# Shaping a minibinder for the ATP synthase epsilon chain

The binder covers a largely hydrophobic patch of beta strands on the ATP synthase epsilon chain from *Thermotoga petrophila*. Valine, isoleucine, leucine and phenylalanine side chains make up much of this surface, with loops, charged residues and a helix around it. The binder, a helical protein of 78 residues, meets the patch with its first two helices.

Target sequence: MKVKIVTPYGIVYDRESDFISFRTVEGSMGILPRRAPIVTQLSVCDVKIKSGDDEYHLKVAGGFLLCDGKDVIIITEEAGREEDISPDRFMEARERVERVRRFFQSSL

Starting binder sequence: MKVEDVIEILKIAITLLEDALKKSPRTQRRAVMAIKGVMLFLAENEGLPEFYEAEKMENAEELRDFLREALKEYEPLA

Predicted starting complex, target first:
Amino acid sequence: MKVKIVTPYGIVYDRESDFISFRTVEGSMGILPRRAPIVTQLSVCDVKIKSGDDEYHLKVAGGFLLCDGKDVIIITEEAGREEDISPDRFMEARERVERVRRFFQSSL
Amino acid sequence: MKVEDVIEILKIAITLLEDALKKSPRTQRRAVMAIKGVMLFLAENEGLPEFYEAEKMENAEELRDFLREALKEYEPLA
Repeated sequence: MKVKIVTPYGIVYDRESDFISFRTVEGSMGILPRRAPIVTQLSVCDVKIKSGDDEYHLKVAGGFLLCDGKDVIIITEEAGREEDISPDRFMEARERVERVRRFFQSSL
Repeated sequence: MKVEDVIEILKIAITLLEDALKKSPRTQRRAVMAIKGVMLFLAENEGLPEFYEAEKMENAEELRDFLREALKEYEPLA
């Protein structure tokens, strides 16, 4: 299962991976290989990725996760290790996530 | 964002819409709204204004066809 995390500034993660966990606007979930296809909005959340014996722990400033049952792509405004992210931009991202979430709920 | 990444996103989004078309109207509407959010992200955050047009699509079939046309424009650039 390939996992890729893409920002406007570049790719933050691009590796063959065995598991990813994250938080959607509707709750926490994880993806194992050969999941059913899904697209979902992410919250401002911690993302944990396992690749063999390695474990990656990244922060993600909302965005979207797409999975076709084979590969996973996250698109986000900012992602990285806690020491590499901007706390102020992550605080601002929480408001954008809530605005987008309310928009989609009003359209249902 | 690189052209290859846009191509990969478009292919996955098309697959998601093709799968949704086999399901209920409610499932189709949810897929359409989520993928419009993705297209808006590409337009605003990645500077790809052609994807603003996704908002004009009214259903999963129209959105899928729009993404297929966009994919045709992007594949030669890779």

All structures and binding outcomes here are computed, not measured. Each step changes the reference, meaning the best design so far, and is compared with it. Changed residues always belong to the binder.

## Step 1: Met33 to Arg, Asn45 to Val

Changing Met33 to Arg and Asn45 to Val, both in helix 2, slightly increases predicted affinity. Met33 lies against target Phe103, Phe104 and Ser107, whereas arginine meets Leu108. Val45 stays against target Glu77 without asparagine's hydrogen bond. These contacts do not explain the small gain. Both changes enter the reference.

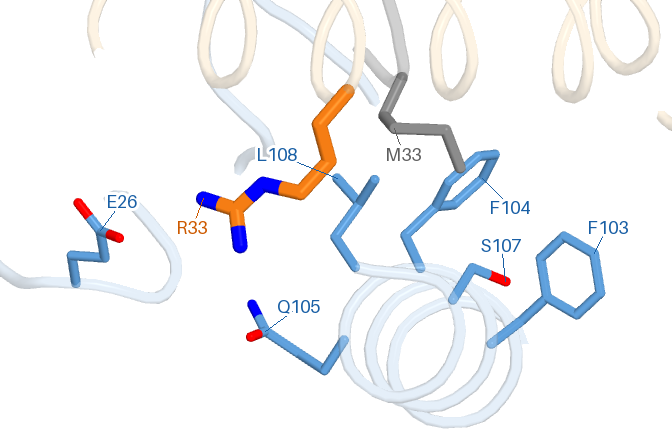
Met33 to Arg, with the old side chain gray, the new one orange, and target residues including Phe104 and Leu108 blue. Throughout, dashed lines are the polar contacts of just the one model drawn; the text follows the consensus of the predictions, so the two can differ.

## Step 2: Ile12 to His, Gly37 to Tyr

With Ile12 to His and Gly37 to Tyr, predicted binding is much weaker. In helix 1, His12 keeps isoleucine's target partners Leu66, Asp68 and Ile73 and adds a hydrogen bond to the Asp71 backbone. In helix 2, Gly37 only grazes target Phe64, while tyrosine reaches Gln41, Val100, Arg101 and Phe104. Added contacts can carry a cost, perhaps from crowding here: binder Val38 and Val45 each lose a partner. The reference stands.

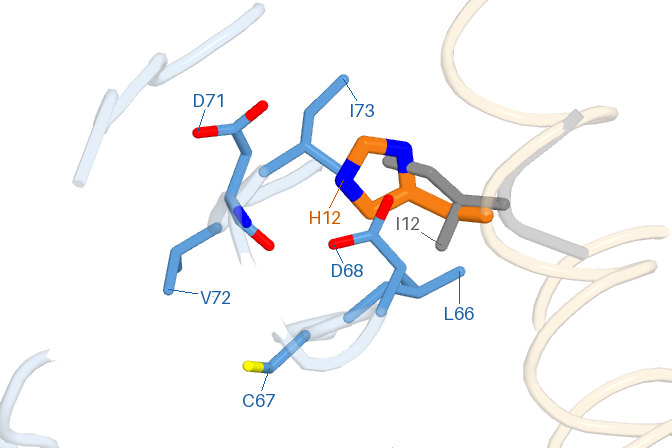
Ile12 to His beside target Leu66, Asp68, Asp71 and Ile73.

## Step 3: Leu16 to Ile, Gly37 to Glu

The variant with Leu16 to Ile and Gly37 to Glu underperforms badly in silico. Ile16, in helix 1, retains target Ile38, Val39 and Leu66 but loses Pro37. Glu37 rests against target Phe64, placing a charge beside an aromatic ring. Stripping water from that charge is a plausible penalty. Neither change is kept.

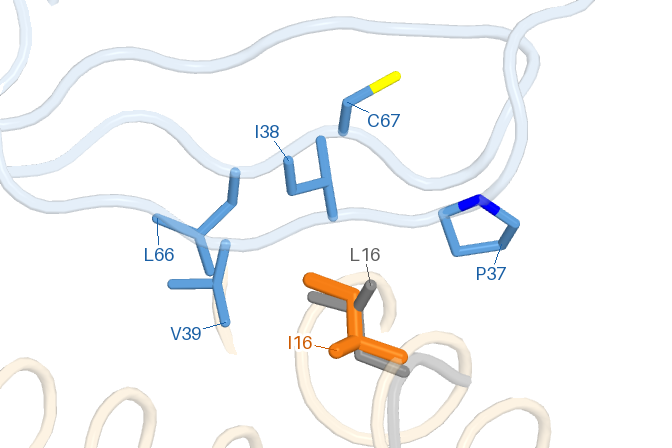
Leu16 to Ile among target Pro37, Ile38, Val39 and Leu66.

## Step 4: Arg33 to Gln, Ile35 to Val, Glu55 to Ile

Arg33 to Gln, Ile35 to Val and Glu55 to Ile leave predicted affinity about the same. Gln33 keeps target Leu108 and hydrogen-bonds to the Phe104 backbone, while the shorter Val35 nearly loses target Val39. Position 55, in helix 3, has no lasting target contact either way. Small effects may cancel, and the reference is unchanged.

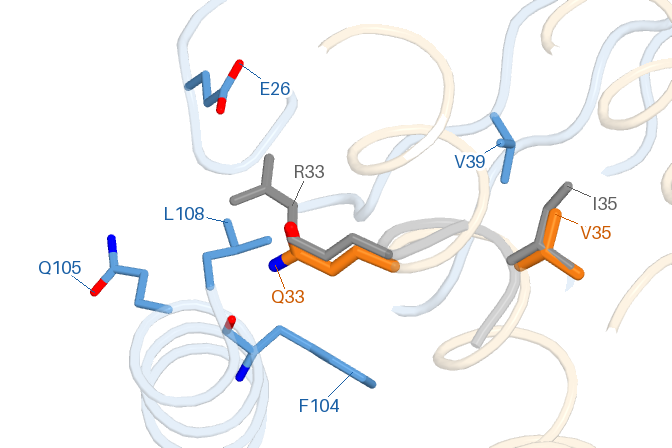
Arg33 to Gln and Ile35 to Val, with target Val39, Phe104 and Leu108.

## Step 5: Arg33 to Gln, Val38 to Ala, Phe41 to Tyr

After Arg33 to Gln, Val38 to Ala and Phe41 to Tyr, all in helix 2, the modelled interaction gets weaker. Gln33 adds target Phe104, and Ala38 keeps target Phe64 but loses Leu66. Tyr41 covers much the same surface as phenylalanine and hydrogen-bonds to the target's Glu77 backbone. That bond may not repay the burial of a hydroxyl and the thinner packing nearby. The variant is set aside.

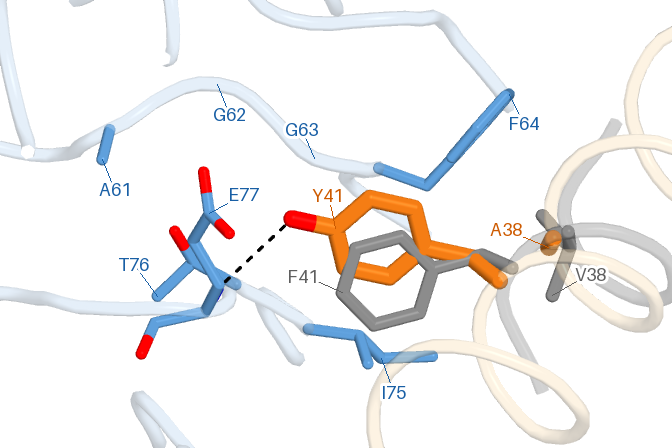
Phe41 to Tyr and Val38 to Ala near target Phe64, Ile75 and Glu77.

## Step 6: Leu16 to Phe, Phe41 to Leu

Pairing Leu16 to Phe with Phe41 to Leu decreases predicted affinity. Phe16 holds target Pro37, Ile38 and Val39 but gives up Leu66. Where Phe41 spans target Phe64, Ile75, Thr76 and Glu77, leucine reaches only Ile75. Both replacements are hydrophobic, which suggests a problem of shape. Neither carries forward.

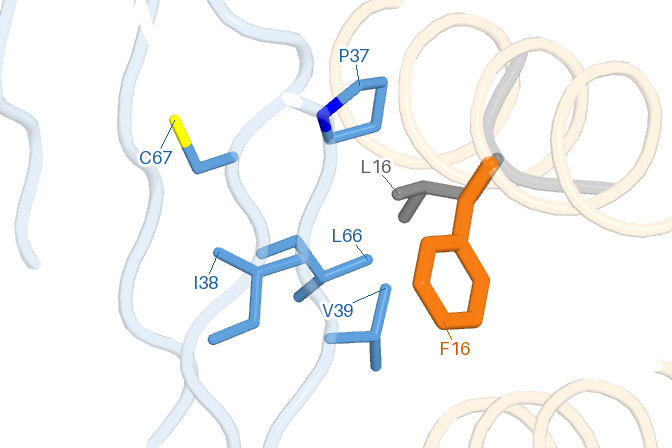
Leu16 to Phe beside target Pro37, Val39 and Leu66.

## Step 7: Leu16 to Lys, Lys36 to Phe, Phe41 to Ser

Leu16 to Lys, Lys36 to Phe and Phe41 to Ser make predicted binding far weaker. Lys16 leaves leucine's hydrophobic site and merely brushes target Pro37, while Ser41 retains only target Phe64. Neither residue at 36 engages the target consistently. Binder Glu8 also loses its salt bridge to target Lys4. Lost packing on both helices is the likely cause, and the reference stays.

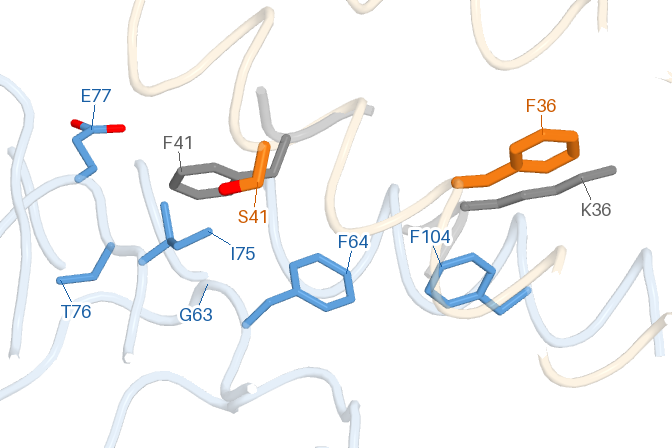
Phe41 to Ser and Lys36 to Phe, with target Phe64, Ile75 and Phe104.

## Step 8: Met1 to Trp, Ile9 to Trp

When Met1 goes to Trp and Ile9 to Trp, predicted affinity decreases sharply. At the binder's N-terminus, Trp1 extends methionine's contact with target Val6 to Pro8 and Ile75. In helix 1, Trp9 trades target Ile73 for Leu66. The salt bridge from binder Asp5 to target Lys4 disappears, suggesting that the large rings shift the helix. Both changes are dropped.

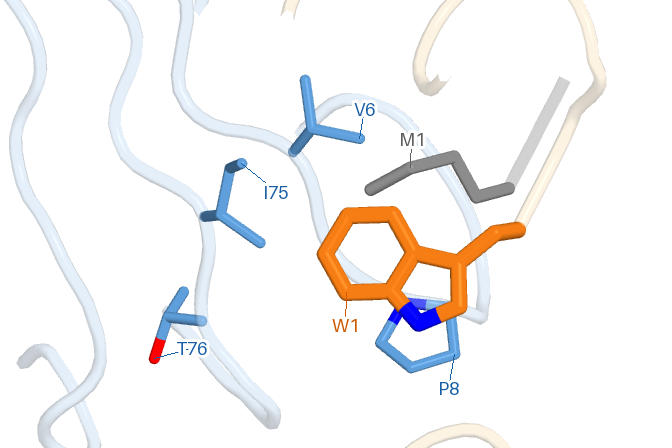
Met1 to Trp near target Val6, Pro8 and Ile75.

## Step 9: Glu8 to Asp, Gly37 to Phe

With Glu8 to Asp and Gly37 to Phe, the modelled interaction gets much weaker. Asp8 preserves helix 1's salt bridge from this position to target Lys4. Phe37 lodges among target Phe64, Val100, Phe103 and Phe104, while binder Phe41 loses Phe64 and binder Ile35 loses target Val39. As in step 2, bulk at 37 seems to displace existing packing. The reference holds.

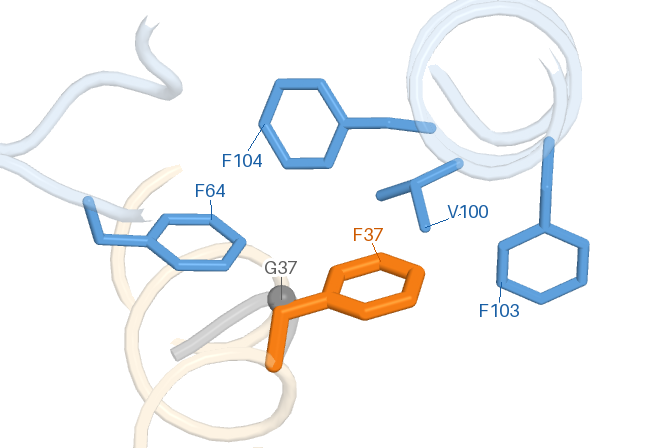
Gly37 to Phe among target Phe64, Val100, Phe103 and Phe104.

## Step 10: Val38 to Met, Phe41 to Asn

A design carrying Val38 to Met and Phe41 to Asn underperforms by a wide margin in silico. Met38 adds target Ile75 to valine's partners, but the small, polar Asn41 keeps only target Phe64. Binder Asp5, Ile9 and Ile12 all lose contacts too, so the disturbance appears to spread to helix 1. Neither change is adopted.

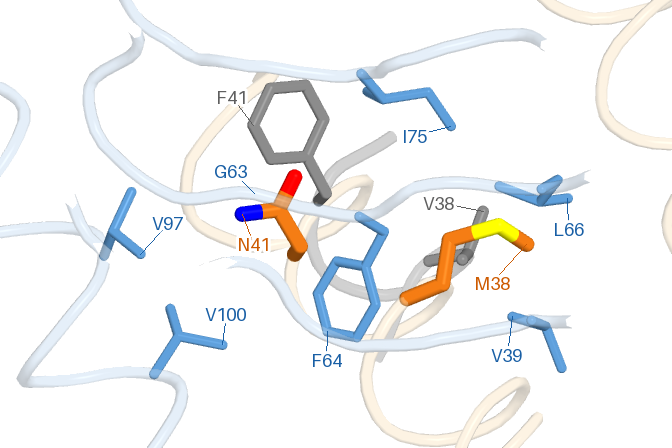
Phe41 to Asn and Val38 to Met beside target Phe64, Leu66 and Ile75.

## Step 11: Leu16 to Val, Val38 to Tyr, Val45 to Asp

Following Leu16 to Val, Val38 to Tyr and Val45 to Asp, predicted binding is far weaker. The binder cannot be placed reliably, so its new contacts are unknown. Judging from the old ones, Val16 may fall short of target Leu66, Tyr38 may crowd target Phe64, and Asp45 may repel target Glu77. The reference remains.

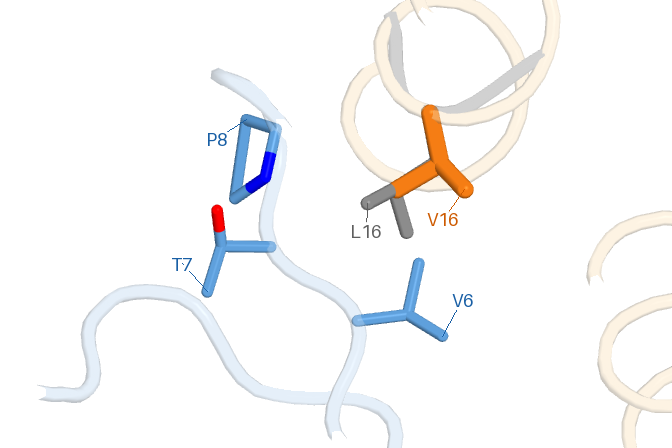
Leu16 to Val, with the old binder superimposed on the new pose and target Val6, Thr7 and Pro8 drawn.

## Step 12: Leu16 to Ile, Ala34 to Leu, Glu46 to Phe

Together, Leu16 to Ile, Ala34 to Leu and Glu46 to Phe greatly increase predicted affinity. In helix 2, Glu46 meets only target Pro8, whereas phenylalanine covers Val6, Thr7, Pro8 and Ile75. Leu34 extends alanine's contact with target Val39 to Thr40. Ile16 again loses target Pro37, which binder Asp19 now meets. Fuller hydrophobic coverage probably explains the gain, though no single change can be credited. All three enter the reference, and the presence of Ile16 here points to Glu37 as the trouble in step 3.

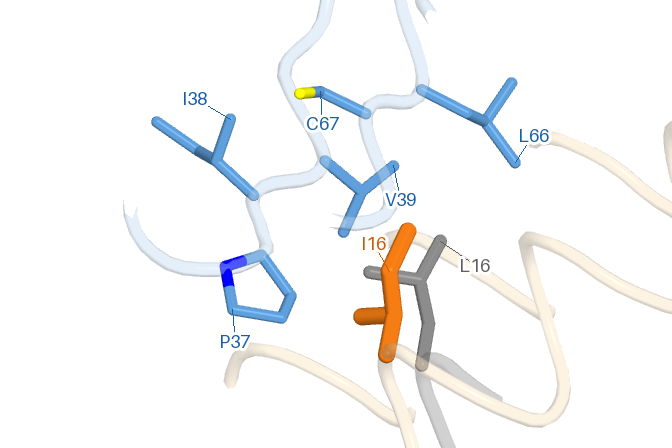
Leu16 to Ile with target Pro37, Ile38, Val39, Leu66 and Cys67.

## Step 13: Asp19 to Ile, Phe41 to Val, Phe46 to Trp

Asp19 to Ile, Phe41 to Val and Phe46 to Trp weaken the modelled interaction. Ile19, in helix 1, scarcely reaches target Pro37, where aspartate rests. Val41 keeps target Phe64 and gains Val100 but gives up other partners, including Ile75 and Thr76. Trp46 exchanges target Val6 for Thr76. Any of these shifts could contribute, and none of the changes is kept.

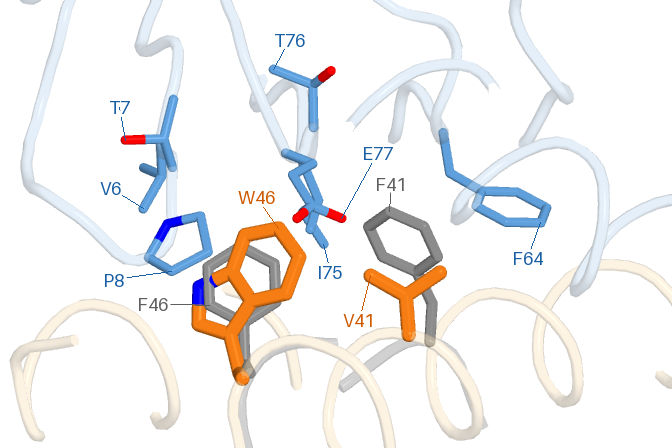
Phe46 to Trp and Phe41 to Val near target Val6, Pro8, Phe64 and Ile75.

## Step 14: Val38 to Ala, Phe41 to Thr, Glu55 to Leu

The variant with Val38 to Ala, Phe41 to Thr and Glu55 to Leu outperforms the reference in silico. The contacts do not readily explain why. Ala38 loses target Leu66, Thr41 keeps only target Ile75, and position 55 still has no steady partner. Binder Phe46 does gain target Thr76, so smaller neighbours may let its ring settle. Size alone is an unlikely answer, given the result with Val41 in step 13. This variant becomes the reference.

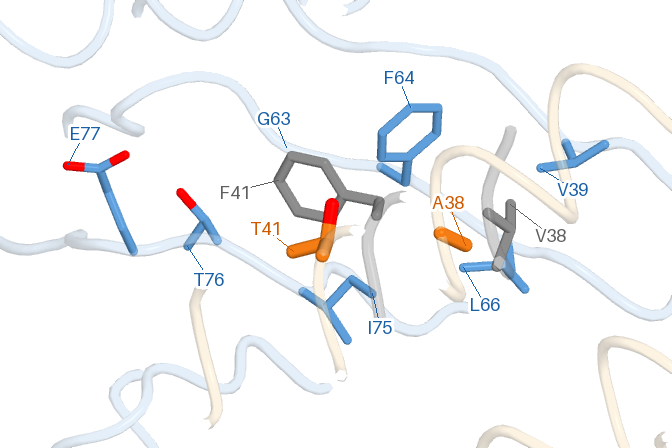
Phe41 to Thr and Val38 to Ala beside target Phe64, Leu66, Ile75 and Thr76.

## Step 15: Ile12 to Tyr, Asp19 to Phe

With Ile12 to Tyr and Asp19 to Phe, predicted binding is essentially unchanged. Tyr12 adds target Asp71 and Val72 to isoleucine's partners, and Phe19 adds target Ala36 to Pro37. Binder Met1, meanwhile, leaves target Val6. These sites seem to have room for rings without rewarding them, and the reference stands.

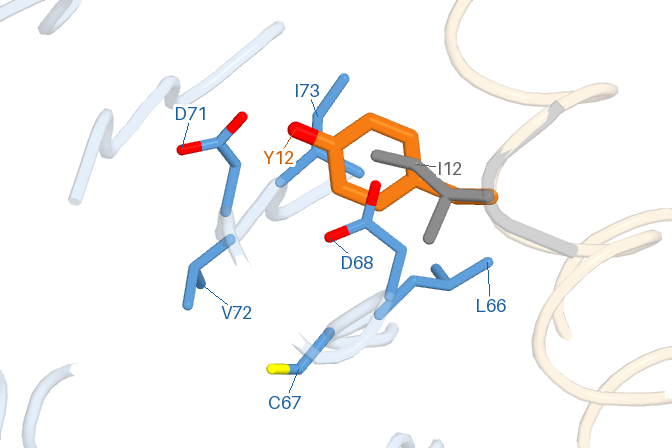
Ile12 to Tyr among target Leu66, Asp68, Asp71, Val72 and Ile73.

## Step 16: Ile9 to Val, Ile16 to Phe, Arg33 to Asn

A design combining Ile9 to Val, Ile16 to Phe and Arg33 to Asn roughly matches the reference in silico. Val9 loses target Ile75, and Phe16 trades target Leu66 and Cys67 for Pro37. Asn33 keeps target Phe104, arginine's partner in this reference, and adds Ser107. Gains and losses may balance, which also hints that Leu41 is the costlier change in step 6. Nothing carries forward.

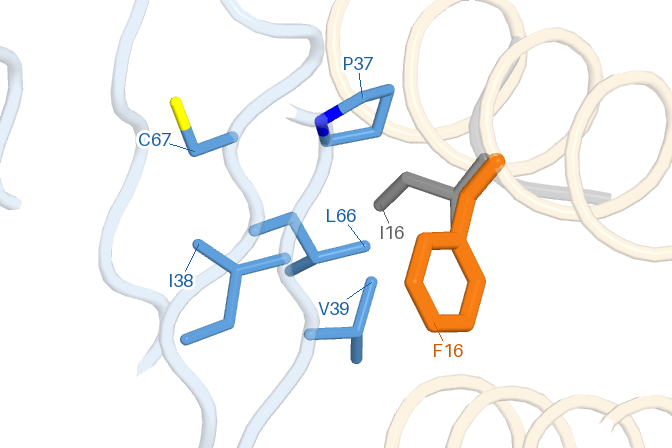
Ile16 to Phe near target Pro37, Val39, Leu66 and Cys67.

## Step 17: Ile9 to Ser, Gly37 to Phe

On changing Ile9 to Ser and Gly37 to Phe, predicted affinity decreases. The small, polar Ser9 only skims target Ile73 and Ile75, which isoleucine covers. Phe37 again sits among target Phe64, Val100, Phe103 and Phe104, and binder Leu34 loses target Thr40. A gap under helix 1 and crowding under helix 2 could both contribute. The variant is set aside.

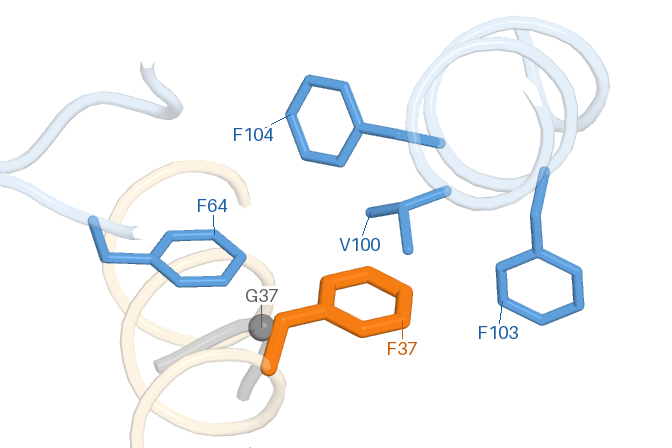
Gly37 to Phe with target Phe64, Val100, Phe103 and Phe104.

## Step 18: Asp5 to Ile, Ile12 to Lys, Thr15 to Arg

After Asp5 to Ile, Ile12 to Lys and Thr15 to Arg, all in helix 1, the modelled interaction is about as strong as before. Ile5 replaces a salt bridge to target Lys4 with packing against Lys4, Val6 and Ile11. Lys12 still lies along target Leu66 and Ile73 and forms a salt bridge with Asp68, which Arg15 touches as threonine does. The trades apparently even out, and the reference is retained.

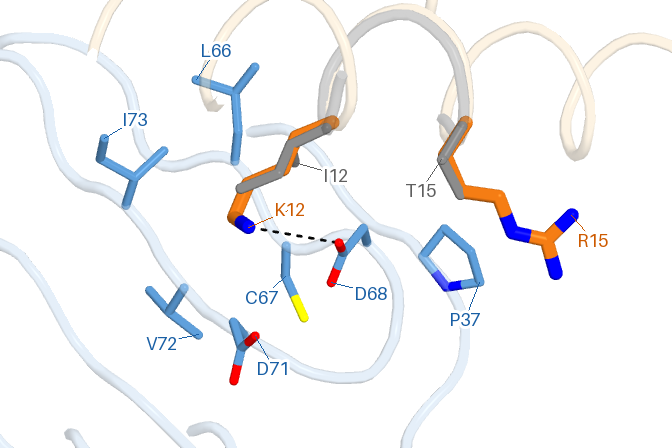
Ile12 to Lys and Thr15 to Arg beside target Leu66, Asp68 and Ile73.

## Step 19: Ile9 to Val, Pro25 to Lys, Pro76 to Ala

Ile9 to Val, Pro25 to Lys and Pro76 to Ala hardly move predicted affinity. Val9 again keeps target Ile73 and loses Ile75, while binder Ala38 gains target Leu66. Positions 25 and 76, in helices 2 and 4, make no sustained target contact before or after. A slightly shorter hydrophobic residue at 9 seems tolerable, but none of the changes is adopted.

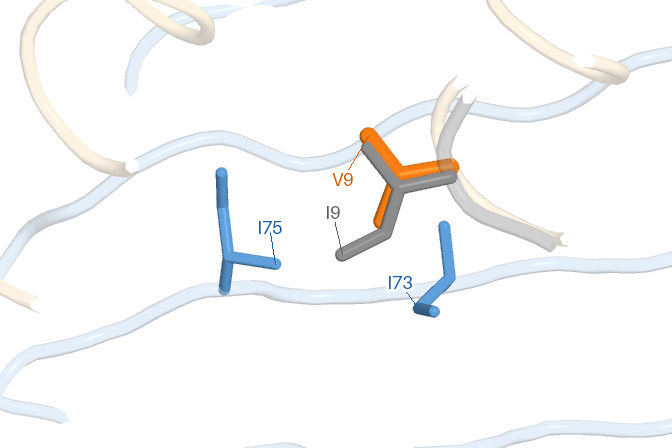
Ile9 to Val beside target Ile73 and Ile75.

## What this target wants from a binder

The best design overall comes from step 14, and its predicted binding is far stronger than that of the starting design. It carries Leu16 to Ile, Met33 to Arg, Ala34 to Leu, Val38 to Ala, Phe41 to Thr, Asn45 to Val, Glu46 to Phe and Glu55 to Leu.

Final binder sequence: MKVEDVIEILKIAITILEDALKKSPRTQRRAVRLIKGAMLTLAEVFGLPEFYEALKMENAEELRDFLREALKEYEPLA

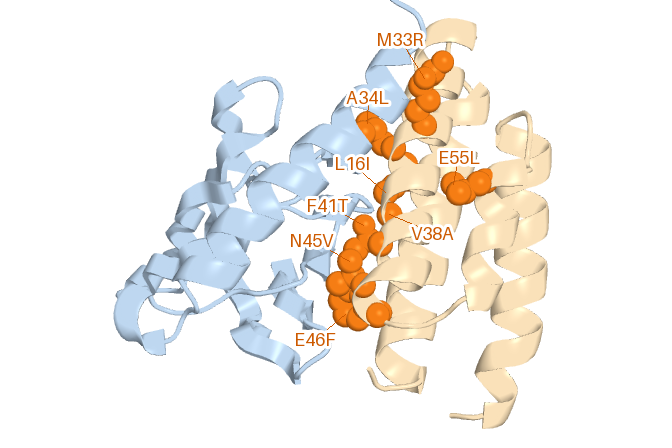
The final complex, with the target pale blue, the binder pale orange, and side chains that differ from the start as orange spheres.

The predictions favor hydrophobic coverage of the target's strands, although preferences at single positions are inferred from grouped changes. On helix 1, Ile9 covers target Ile73 and Ile75, Ile12 covers target Leu66 and Ile73, and Ile16 covers target Ile38, Val39 and Leu66. Valine appears acceptable at 9, tyrosine or lysine at 12, and leucine or sometimes phenylalanine at 16. Binder Asp5 and Glu8 pair with target Lys4, though the Asp5 salt bridge seems replaceable.

On helix 2, the predictions favor Leu34 against target Val39 and Thr40, and Phe46 across target Val6, Pro8 and Ile75. Positions 38 and 41 seem to depend on context: every variant replacing Phe41 underperforms in silico except the one combining Thr41 with Ala38 and Leu55, with Leu34 and Phe46 already present.

The predictions also favor keeping glycine at 37, even though larger residues there touch more of the target. They disfavor variants with tryptophan or serine at 9, lysine at 16, or a bulky residue at 38. On this surface, a side chain appears most useful when it adds packing without displacing its neighbours.